A nanobody against the helical face of ParE

A tryptophan stands out from a helix of ParE, a plasmid stabilization system protein from Flavobacteriaceae, with oily and charged side chains around it. Here a nanobody aimed at that site is edited step by step, each variant being compared with the best so far, the working design. All structures and binding effects are computational predictions, with no experimental measurements behind them.

The target sequence: MEEVIWTEIAVNDIKIIWQFYAEKDLVVANKIVDKIYLTGKNIKYPQQYQIDETLGLPFRRMIVMHFKLIYIEFENKILITNVFDTRQDPSKLKL

The starting nanobody: DVQLVESGGGLVQPGGSLRLSCAASESIDTDGVIAWYRQGPGEQRELVAVITQLLFTKYADSVKGRFTISRDNAKNMVYLLMSNLRPEDTAVYYCNRNGEPPWGQGTQVTVSS

Predicted complex (target, then binder):
């Protein structure tokens, strides 16, 4: 079982998402963070999910609700590098 | 399921400090967002502070700058450090996951001169 690490970029992405939803309904915002965090933490194998069609190798992605988690394998760890809203323009994703 | 037990309440003079503790029965990093609520006499339960698994925090306006929420996942603990306490902070304080039942017994905080 490989260790899952949340990069500073990924944490900040989640914070922005949380802040946006918390303005409307804190309970909903908290459920979103719970779901994103739990889903990312439960990635067990580097190749568990598909290669991201926009970023290509080595980036893999999974969908949680309407958000996309981006991760790579690095030094036998799973690094979650980005979280972005699938309703937003993918070209705004920065690596 | 995570079980949450509150403690650390008591009687304190205005301007005083208390630290409330919320003990969890298992790892809280997977059960995530923990919040403190309070309920004064004849009032509805209100949010005081929240902390996420990634340490994002939010406070009620009435407590900003006076209260600090924190967590220690190694000890399965969430804390509420209350400073510069006022009589209007008198309430039963509860820790809870995202405002949903079941609620614990709570811990009484009484601020009285």
């Amino acid at each position: 079982m490989e260790e899952v690490i949340w990069t500073e970029i990924a944490v900040n992405d989640i914070k922005i998402i949380w802040q946006f939803y918390a303005e409307k309904d804190l309970v909903v915002a908290n459920k979103i963070v719970d779901k994103i965090y739990l889903t990312g933490k439960n990635i067990k194998y580097p190749q568990q999910y598909q290669i991201d069609e926009t970023l290509g190798l080595p980036f893999r992605r999974m969908i949680v609700m309407h958000f996309k988690l981006i991760y790579i394998e690095f030094e036998n760890k799973i690094l979650i590098t980005n979280v972005f809203d699938t309703r937003q323009d993918p070209s705004k994703l920065k690596l | 399921d995570v079980q949450l037990v509150e403690s650390g309440g008591g009687l304190v003079q205005p301007g005083g400090s208390l630290r409330l503790s919320c003990a969890a029965s298992e790892s809280i990093d997977t059960d995530g967002v923990i919040a403190w609520y309070r309920q004064g006499p004849g009032e509805q339960r209100e949010l005081v502070a929240v902390i996420t698994q990634l340490l994002f925090t939010k406070y009620a306006d009435s407590v900003k700058g006076r209260f600090t929420i924190s967590r220690d996942n190694a000890k399965n603990m969430v804390y509420l450090l209350m400073s510069n306490l006022r009589p209007e902070d008198t309430a039963v304080y509860y820790c809870n996951r995202n405002g949903e039942p079941p609620w614990g017994q709570g811990t009484q905080v009484t601020v009285s001169s």

Residues are numbered sequentially along each chain, without an antibody numbering scheme. Edits are always to the nanobody.

What happens with Val33 to Met? This CDR1 valine rests against the target's Asn30 and makes a backbone hydrogen bond to its Asp34. The edit is computed to be strongly unfavorable. No reliable binding pose emerges, perhaps because methionine is too long for a spot where the backbone comes so close to ParE.

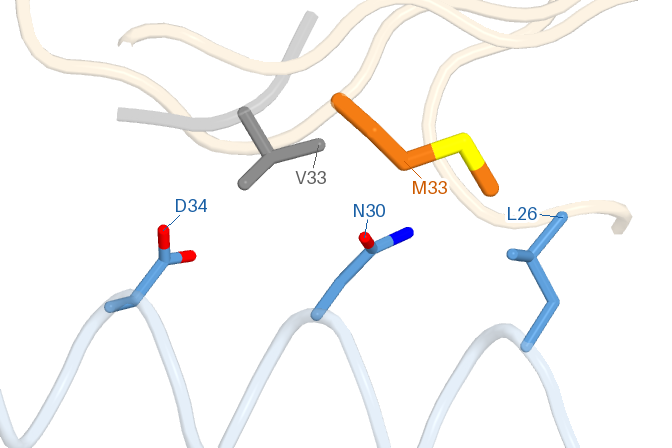
Val33 to Met near the target's Leu26, Asn30 and Asp34, with the old side chain gray, the new one orange and target residues blue. These views use one predicted model apiece and draw its polar contacts as dashes; the text follows the consensus of the predictions, so the two can differ.

How about Lys58 to Met, in CDR2? The lysine lies along the target's Trp18 and Leu26. This is expected to hurt badly, and the nanobody has no convincing placement. Methionine keeps a long, greasy chain, so the missing positive charge may matter, since cations interact well with tryptophan rings.

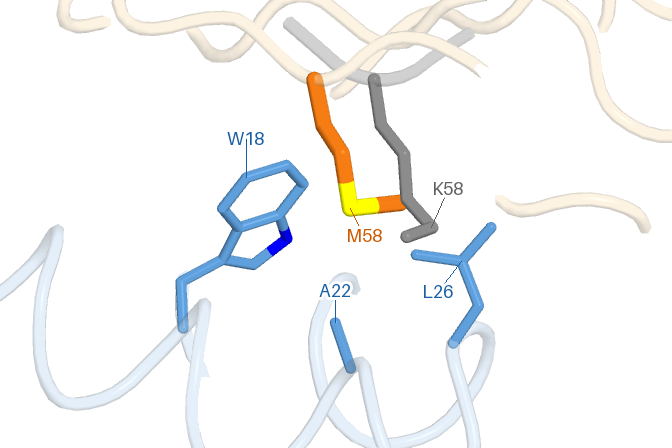
Lys58 to Met beside the target's Trp18, Ala22 and Leu26.

What does Phe56 to Tyr do? This CDR2 ring nestles among the target's Val11, Ile14, Lys15 and Trp18. The edit is predicted to be highly deleterious, leaving the pose uncertain. Tyrosine adds only a hydroxyl, which may be hard to accommodate in this largely nonpolar patch.

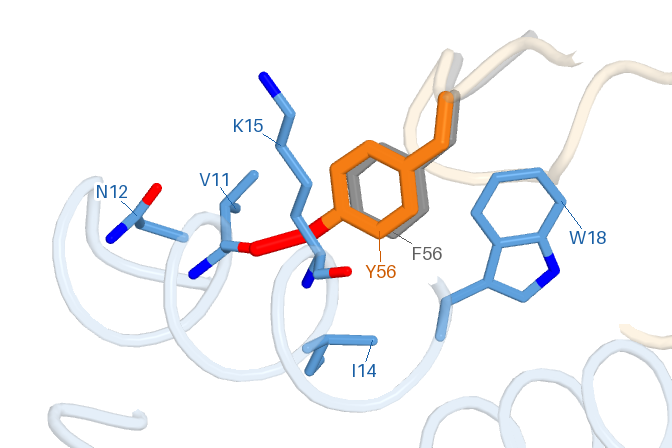
Phe56 to Tyr among the target's Val11, Ile14, Lys15 and Trp18.

And Leu54 to Lys? The leucine, also in CDR2, touches the target's Ile14 and Tyr37. The change is computed to be very unfavorable, with no dependable pose. Burying a charge against hydrophobic side chains is the likely cost.

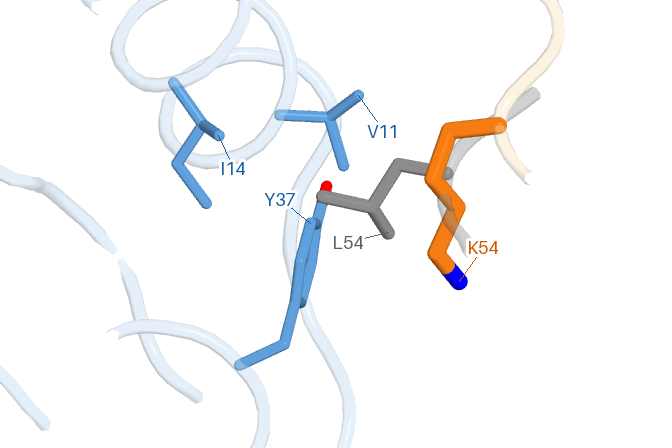
Leu54 to Lys near the target's Val11, Ile14 and Tyr37.

What follows from Thr52 to His? This small CDR2 residue sits against the target's Trp18. Histidine is expected to hurt a great deal. The complex cannot be modelled with confidence, possibly because the ring needs more room than the site offers. The starting nanobody remains the working design.

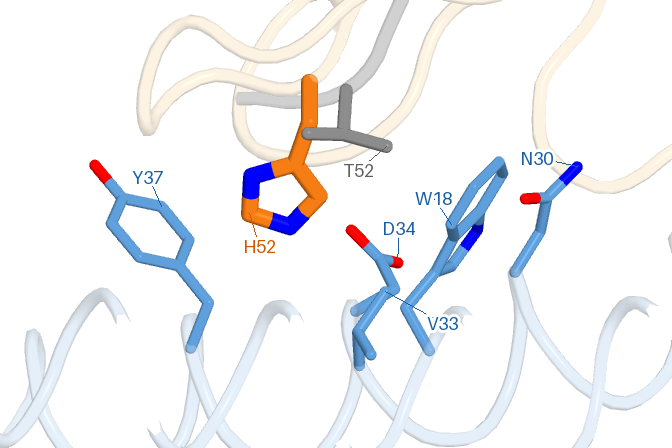
Thr52 to His with the target's Trp18, Asn30, Val33 and Asp34.

What about Asp29 to Val, Val33 to Ser and Asn98 to His together? In CDR1, Asp29 forms a salt bridge with the target's Lys41, and Val33 meets its Asn30 and Asp34. In CDR3, Asn98 hydrogen bonds to the target's Asn30 and to the backbone of Val27, which it also leans on. The combination is predicted to be beneficial and becomes the working design.

Ser33 keeps the valine's contacts and adds a hydrogen bond to the target's Asp34, while the nanobody's Gln53 loses its own bond to that residue. His98 lies against the target's Lys31, and Val29 has no lasting partner. A hydroxyl suits a neighboring carboxylate, but no single edit can be given the credit.

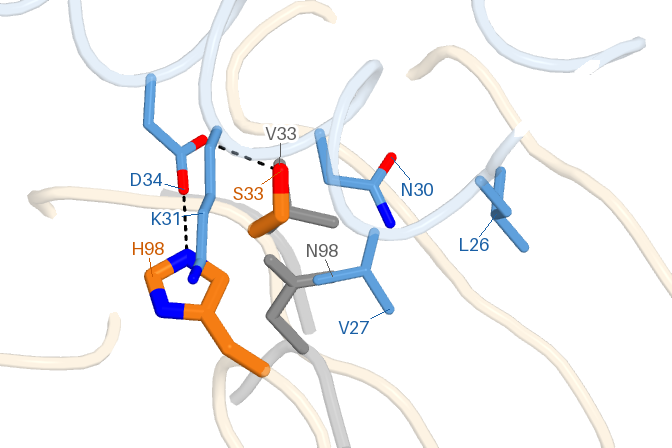
Asn98 to His and Val33 to Ser near the target's Val27, Asn30, Lys31 and Asp34.

How does Glu100 to Lys fare? This CDR3 glutamate makes a salt bridge with the target's Lys31. Reversing its charge is computed to be unfavorable. Lys100 finds no steady partner, and the nanobody's His98 also loses touch with Lys31, as might happen if the like charges repel.

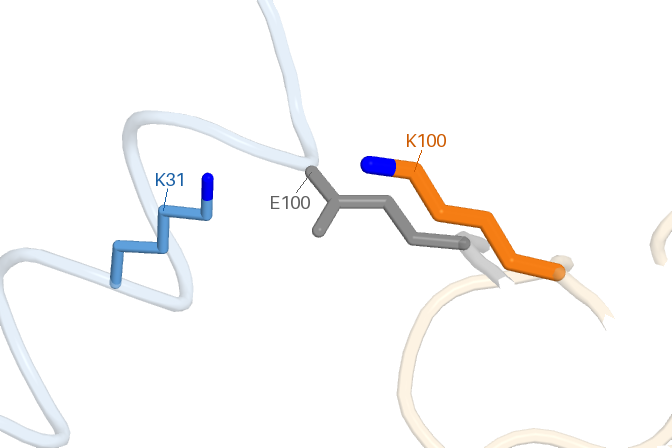
Glu100 to Lys and the target's Lys31.

What comes of Phe56 to Val? The ring still contacts the target's Val11, Ile14, Lys15 and Trp18. The prediction is sharply deleterious, and no trustworthy pose is found. Valine is hydrophobic too, but probably too short to span the patch.

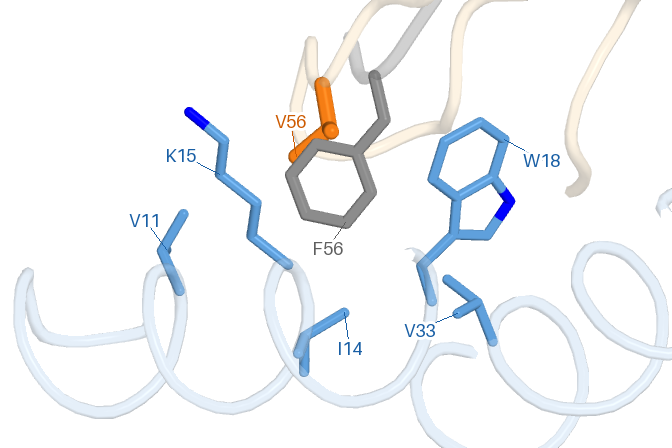
Phe56 to Val among the target's Val11, Ile14, Lys15 and Trp18.

And Lys58 to Arg, at the position lying along the target's Trp18 and Leu26? This edit is predicted to be neutral, so lysine stays. Arginine touches the same residues. Set beside the methionine result, that suggests a long, positively charged side chain is what counts here.

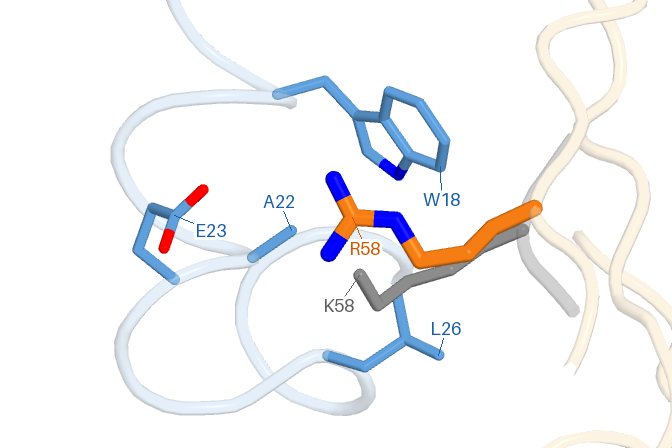
Lys58 to Arg beside the target's Trp18, Glu23 and Leu26.

What does Leu54 to Tyr bring? Leucine's partners are the target's Ile14 and Tyr37. The swap is expected to hurt. Tyrosine keeps both and also reaches the target's Val11 and Val33, so the contacts alone don't explain the loss. Its hydroxyl may be poorly satisfied in such oily surroundings.

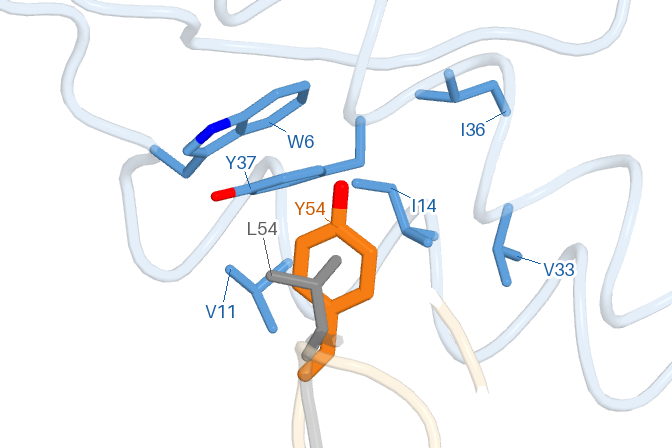
Leu54 to Tyr near the target's Val11, Ile14, Val33 and Tyr37.

How do Ser33 to Asp, Thr52 to Asp and Gln53 to Tyr behave together? Ser33 touches the target's Asn30 and bonds to its Asp34, Thr52 meets its Trp18 and Val33, and Gln53 rests on its Tyr37. The set is computed to be heavily unfavorable, with no credible pose. New carboxylates close to the target's Asp34 could be repelled, though the edits cannot be judged separately.

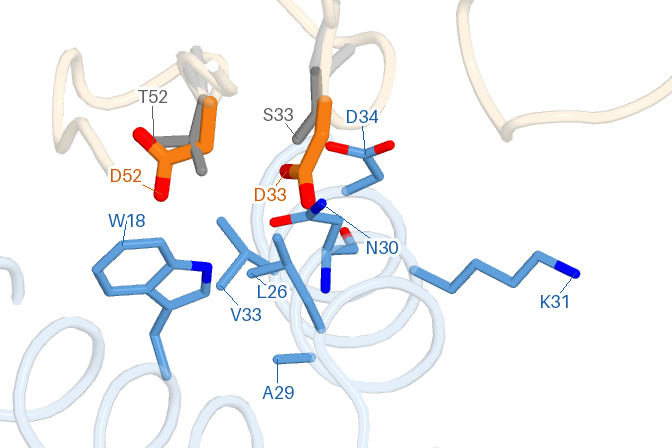
Ser33 to Asp and Thr52 to Asp, laid onto the working design's pose, near the target's Trp18, Asn30 and Asp34.

What about Ser33 to Thr, Leu54 to Pro and Phe56 to Tyr? The serine engages the target's Asn30 and Asp34, the leucine its Ile14 and Tyr37, and the phenylalanine the patch from Val11 to Trp18. This step is predicted to be deleterious.

The nanobody shifts on ParE. Thr33 preserves the serine's contacts, Pro54 touches the target's Trp6, Val11 and Tyr37, and Tyr56 keeps Lys15 and Trp18 while hydrogen bonding to Gln19. Neither Pro54 nor Tyr56 reaches the target's Ile14, and the nanobody's Thr52 leaves Trp18. That looser hydrophobic fit may outweigh the new bond, but the blame can't be divided.

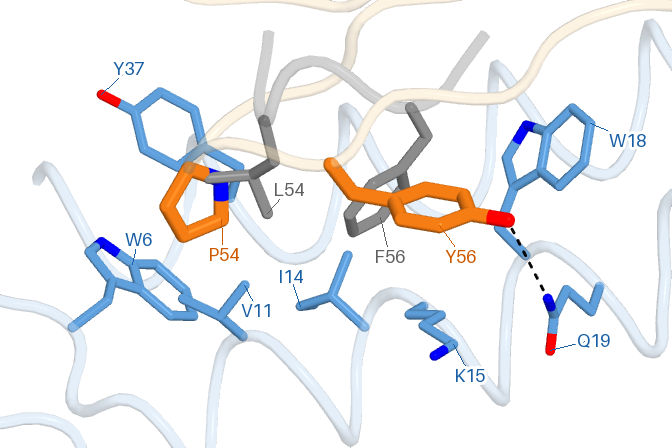
Phe56 to Tyr and Leu54 to Pro with the target's Trp6, Val11, Trp18, Gln19 and Tyr37.

What happens with Leu54 to Phe? The leucine again starts out against the target's Ile14 and Tyr37. This edit is expected to help greatly, and it joins the working design. The ring keeps those partners and adds the target's Val11, Val33 and, on a strand, Trp6. It appears to fill a hydrophobic pocket that leucine only partly occupies, without the burden of tyrosine's hydroxyl.

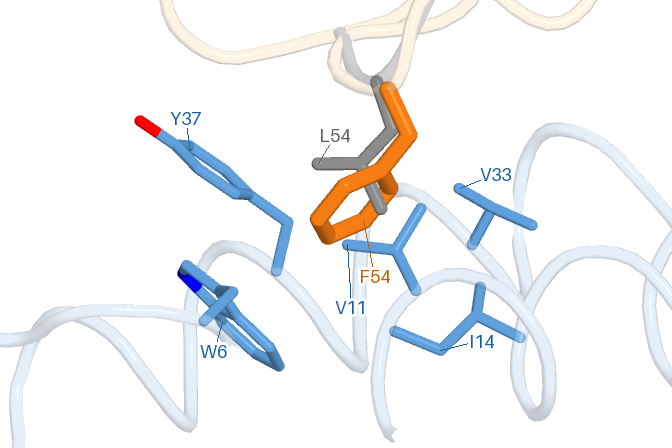
Leu54 to Phe among the target's Trp6, Val11, Ile14, Val33 and Tyr37.

And Phe56 to Trp, against the target's Val11, Ile14, Lys15 and Trp18? The result is computed to be unfavorable. Tryptophan touches the same residues, and the nanobody gains contacts with the target's Ala22 and Leu26, but its Phe54 loses Trp6. The bulkier ring may nudge that neighbor out of position.

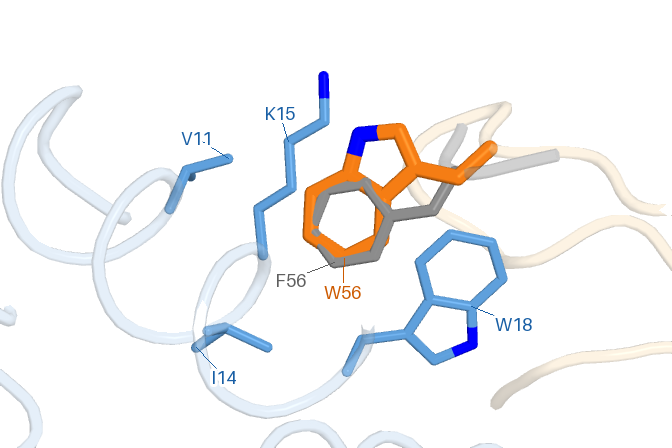
Phe56 to Trp among the target's Val11, Ile14, Lys15 and Trp18.

What does Phe54 to Met do? The ring is surrounded by the target's Trp6, Val11, Ile14, Val33 and Tyr37. The edit is predicted to be strongly deleterious. Methionine retains all of these except the target's Val33, a small change for so large an effect. A flexible chain probably fills the pocket less well than a flat, rigid ring.

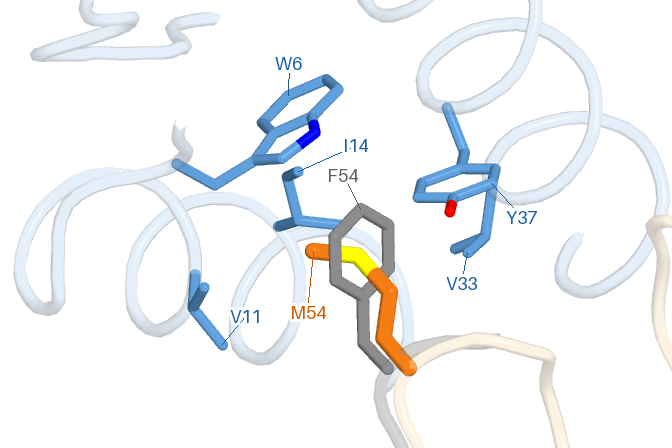
Phe54 to Met with the target's Trp6, Val11, Ile14, Val33 and Tyr37.

How do Thr30 to Ser, Val50 to Gly and Phe54 to Glu fare? Thr30 in CDR1 grazes the target's Tyr37, Val50 in CDR2 touches its Leu26, and Phe54 occupies the pocket. Together they are expected to hurt severely. Ser30 has no stable contact, Gly50 only skims Leu26, and Glu54 keeps just Val11 and Tyr37. A charge in the pocket is a likely cause, echoing the earlier lysine, though the other edits may contribute.

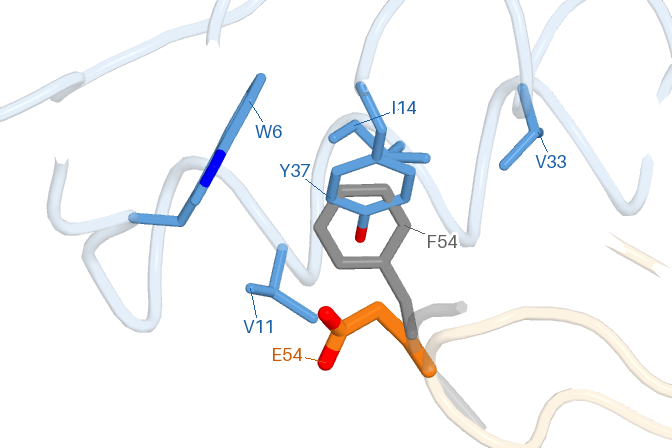
Phe54 to Glu near the target's Trp6, Val11, Ile14, Val33 and Tyr37.

What about Ser33 to Val, Gln53 to Gly and Glu100 to Leu? The serine bonds to the target's Asp34, the glutamine now hydrogen bonds to its Tyr37 as well as resting on it, and the glutamate pairs with its Lys31. The combination is computed to be unfavorable.

Valine keeps only the backbone bond to Asp34, glycine hardly reaches Tyr37, and leucine has no steady partner. The nanobody's Asp31 picks up a hydrogen bond to Tyr37, but that apparently cannot offset the losses, any of which could matter.

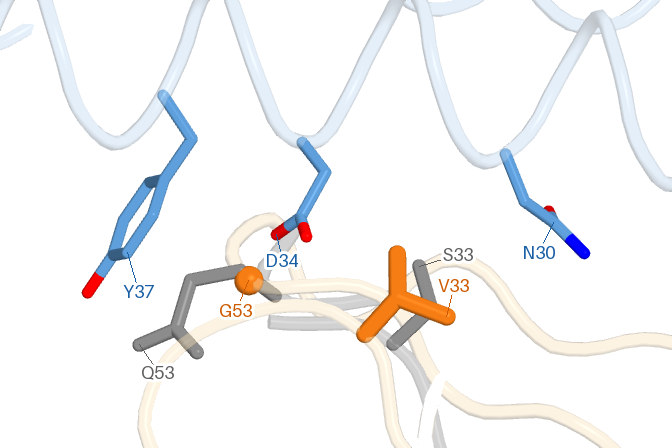
Ser33 to Val and Gln53 to Gly near the target's Asn30, Asp34 and Tyr37.

And Gln53 to Leu, replacing the side chain that touches and hydrogen bonds to the target's Tyr37? This edit is predicted to be beneficial and is kept. Leucine settles against the target's Asp34, Tyr37 and Leu38, and its backbone bonds to Asp34.

Nearby, Thr52 gains the target's Asn30, Phe56 gains its Val33, and Phe54 trades its Val11 for Ile36. The nanobody's Val50 leaves Leu26, and its Asp31 loses a salt bridge with Lys41. Closer nonpolar contact along the helix seems to be worth more than the polar bonds given up.

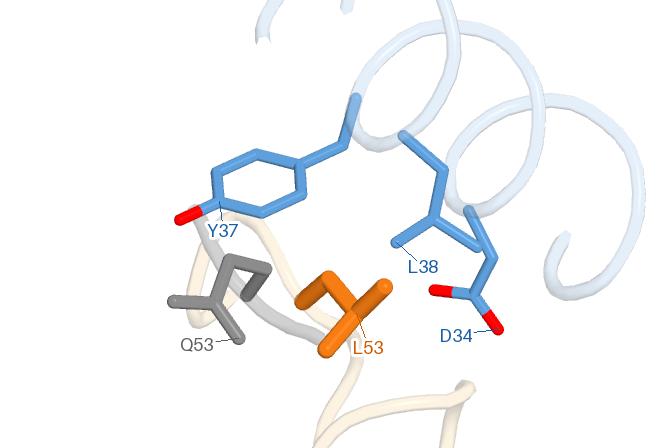
Gln53 to Leu beside the target's Asp34, Tyr37 and Leu38.

That variant is the best overall, carrying Asp29 to Val, Val33 to Ser, Gln53 to Leu, Leu54 to Phe and Asn98 to His. It is predicted to bind far better than the starting nanobody, with a confidently modelled interface.

The final sequence: DVQLVESGGGLVQPGGSLRLSCAASESIVTDGSIAWYRQGPGEQRELVAVITLFLFTKYADSVKGRFTISRDNAKNMVYLLMSNLRPEDTAVYYCNRHGEPPWGQGTQVTVSS

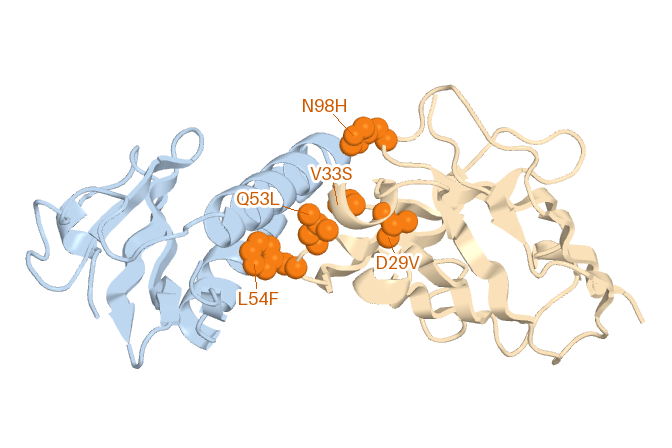
The final complex, with the target pale blue, the nanobody pale orange and side chains that differ from the start as orange spheres.

For this face of ParE, the predictions favor an interface carried by CDR2. They prefer phenylalanine at nanobody position 54, among the target's Trp6, Ile14, Val33, Ile36 and Tyr37, and again at 56, beside its Val11, Ile14, Lys15 and Trp18. Leucine suits 53, next to the target's Tyr37 and Leu38. Against the target's Trp18, they favor a compact threonine at 52 and lysine or arginine at 58.

Outside CDR2, the favored design has a small serine at 33, bonding to the target's Asp34, and histidine at 98, against its Val27 and Lys31, though neither was tested alone. Glutamate is preferred to lysine at 100, even though its salt bridge is not among the final contacts. The predictions argue against bulk at 33 or 52, charge or a flexible chain at 54, a hydroxyl on either phenylalanine, a smaller or larger side chain at 56, and losing the positive charge at 58.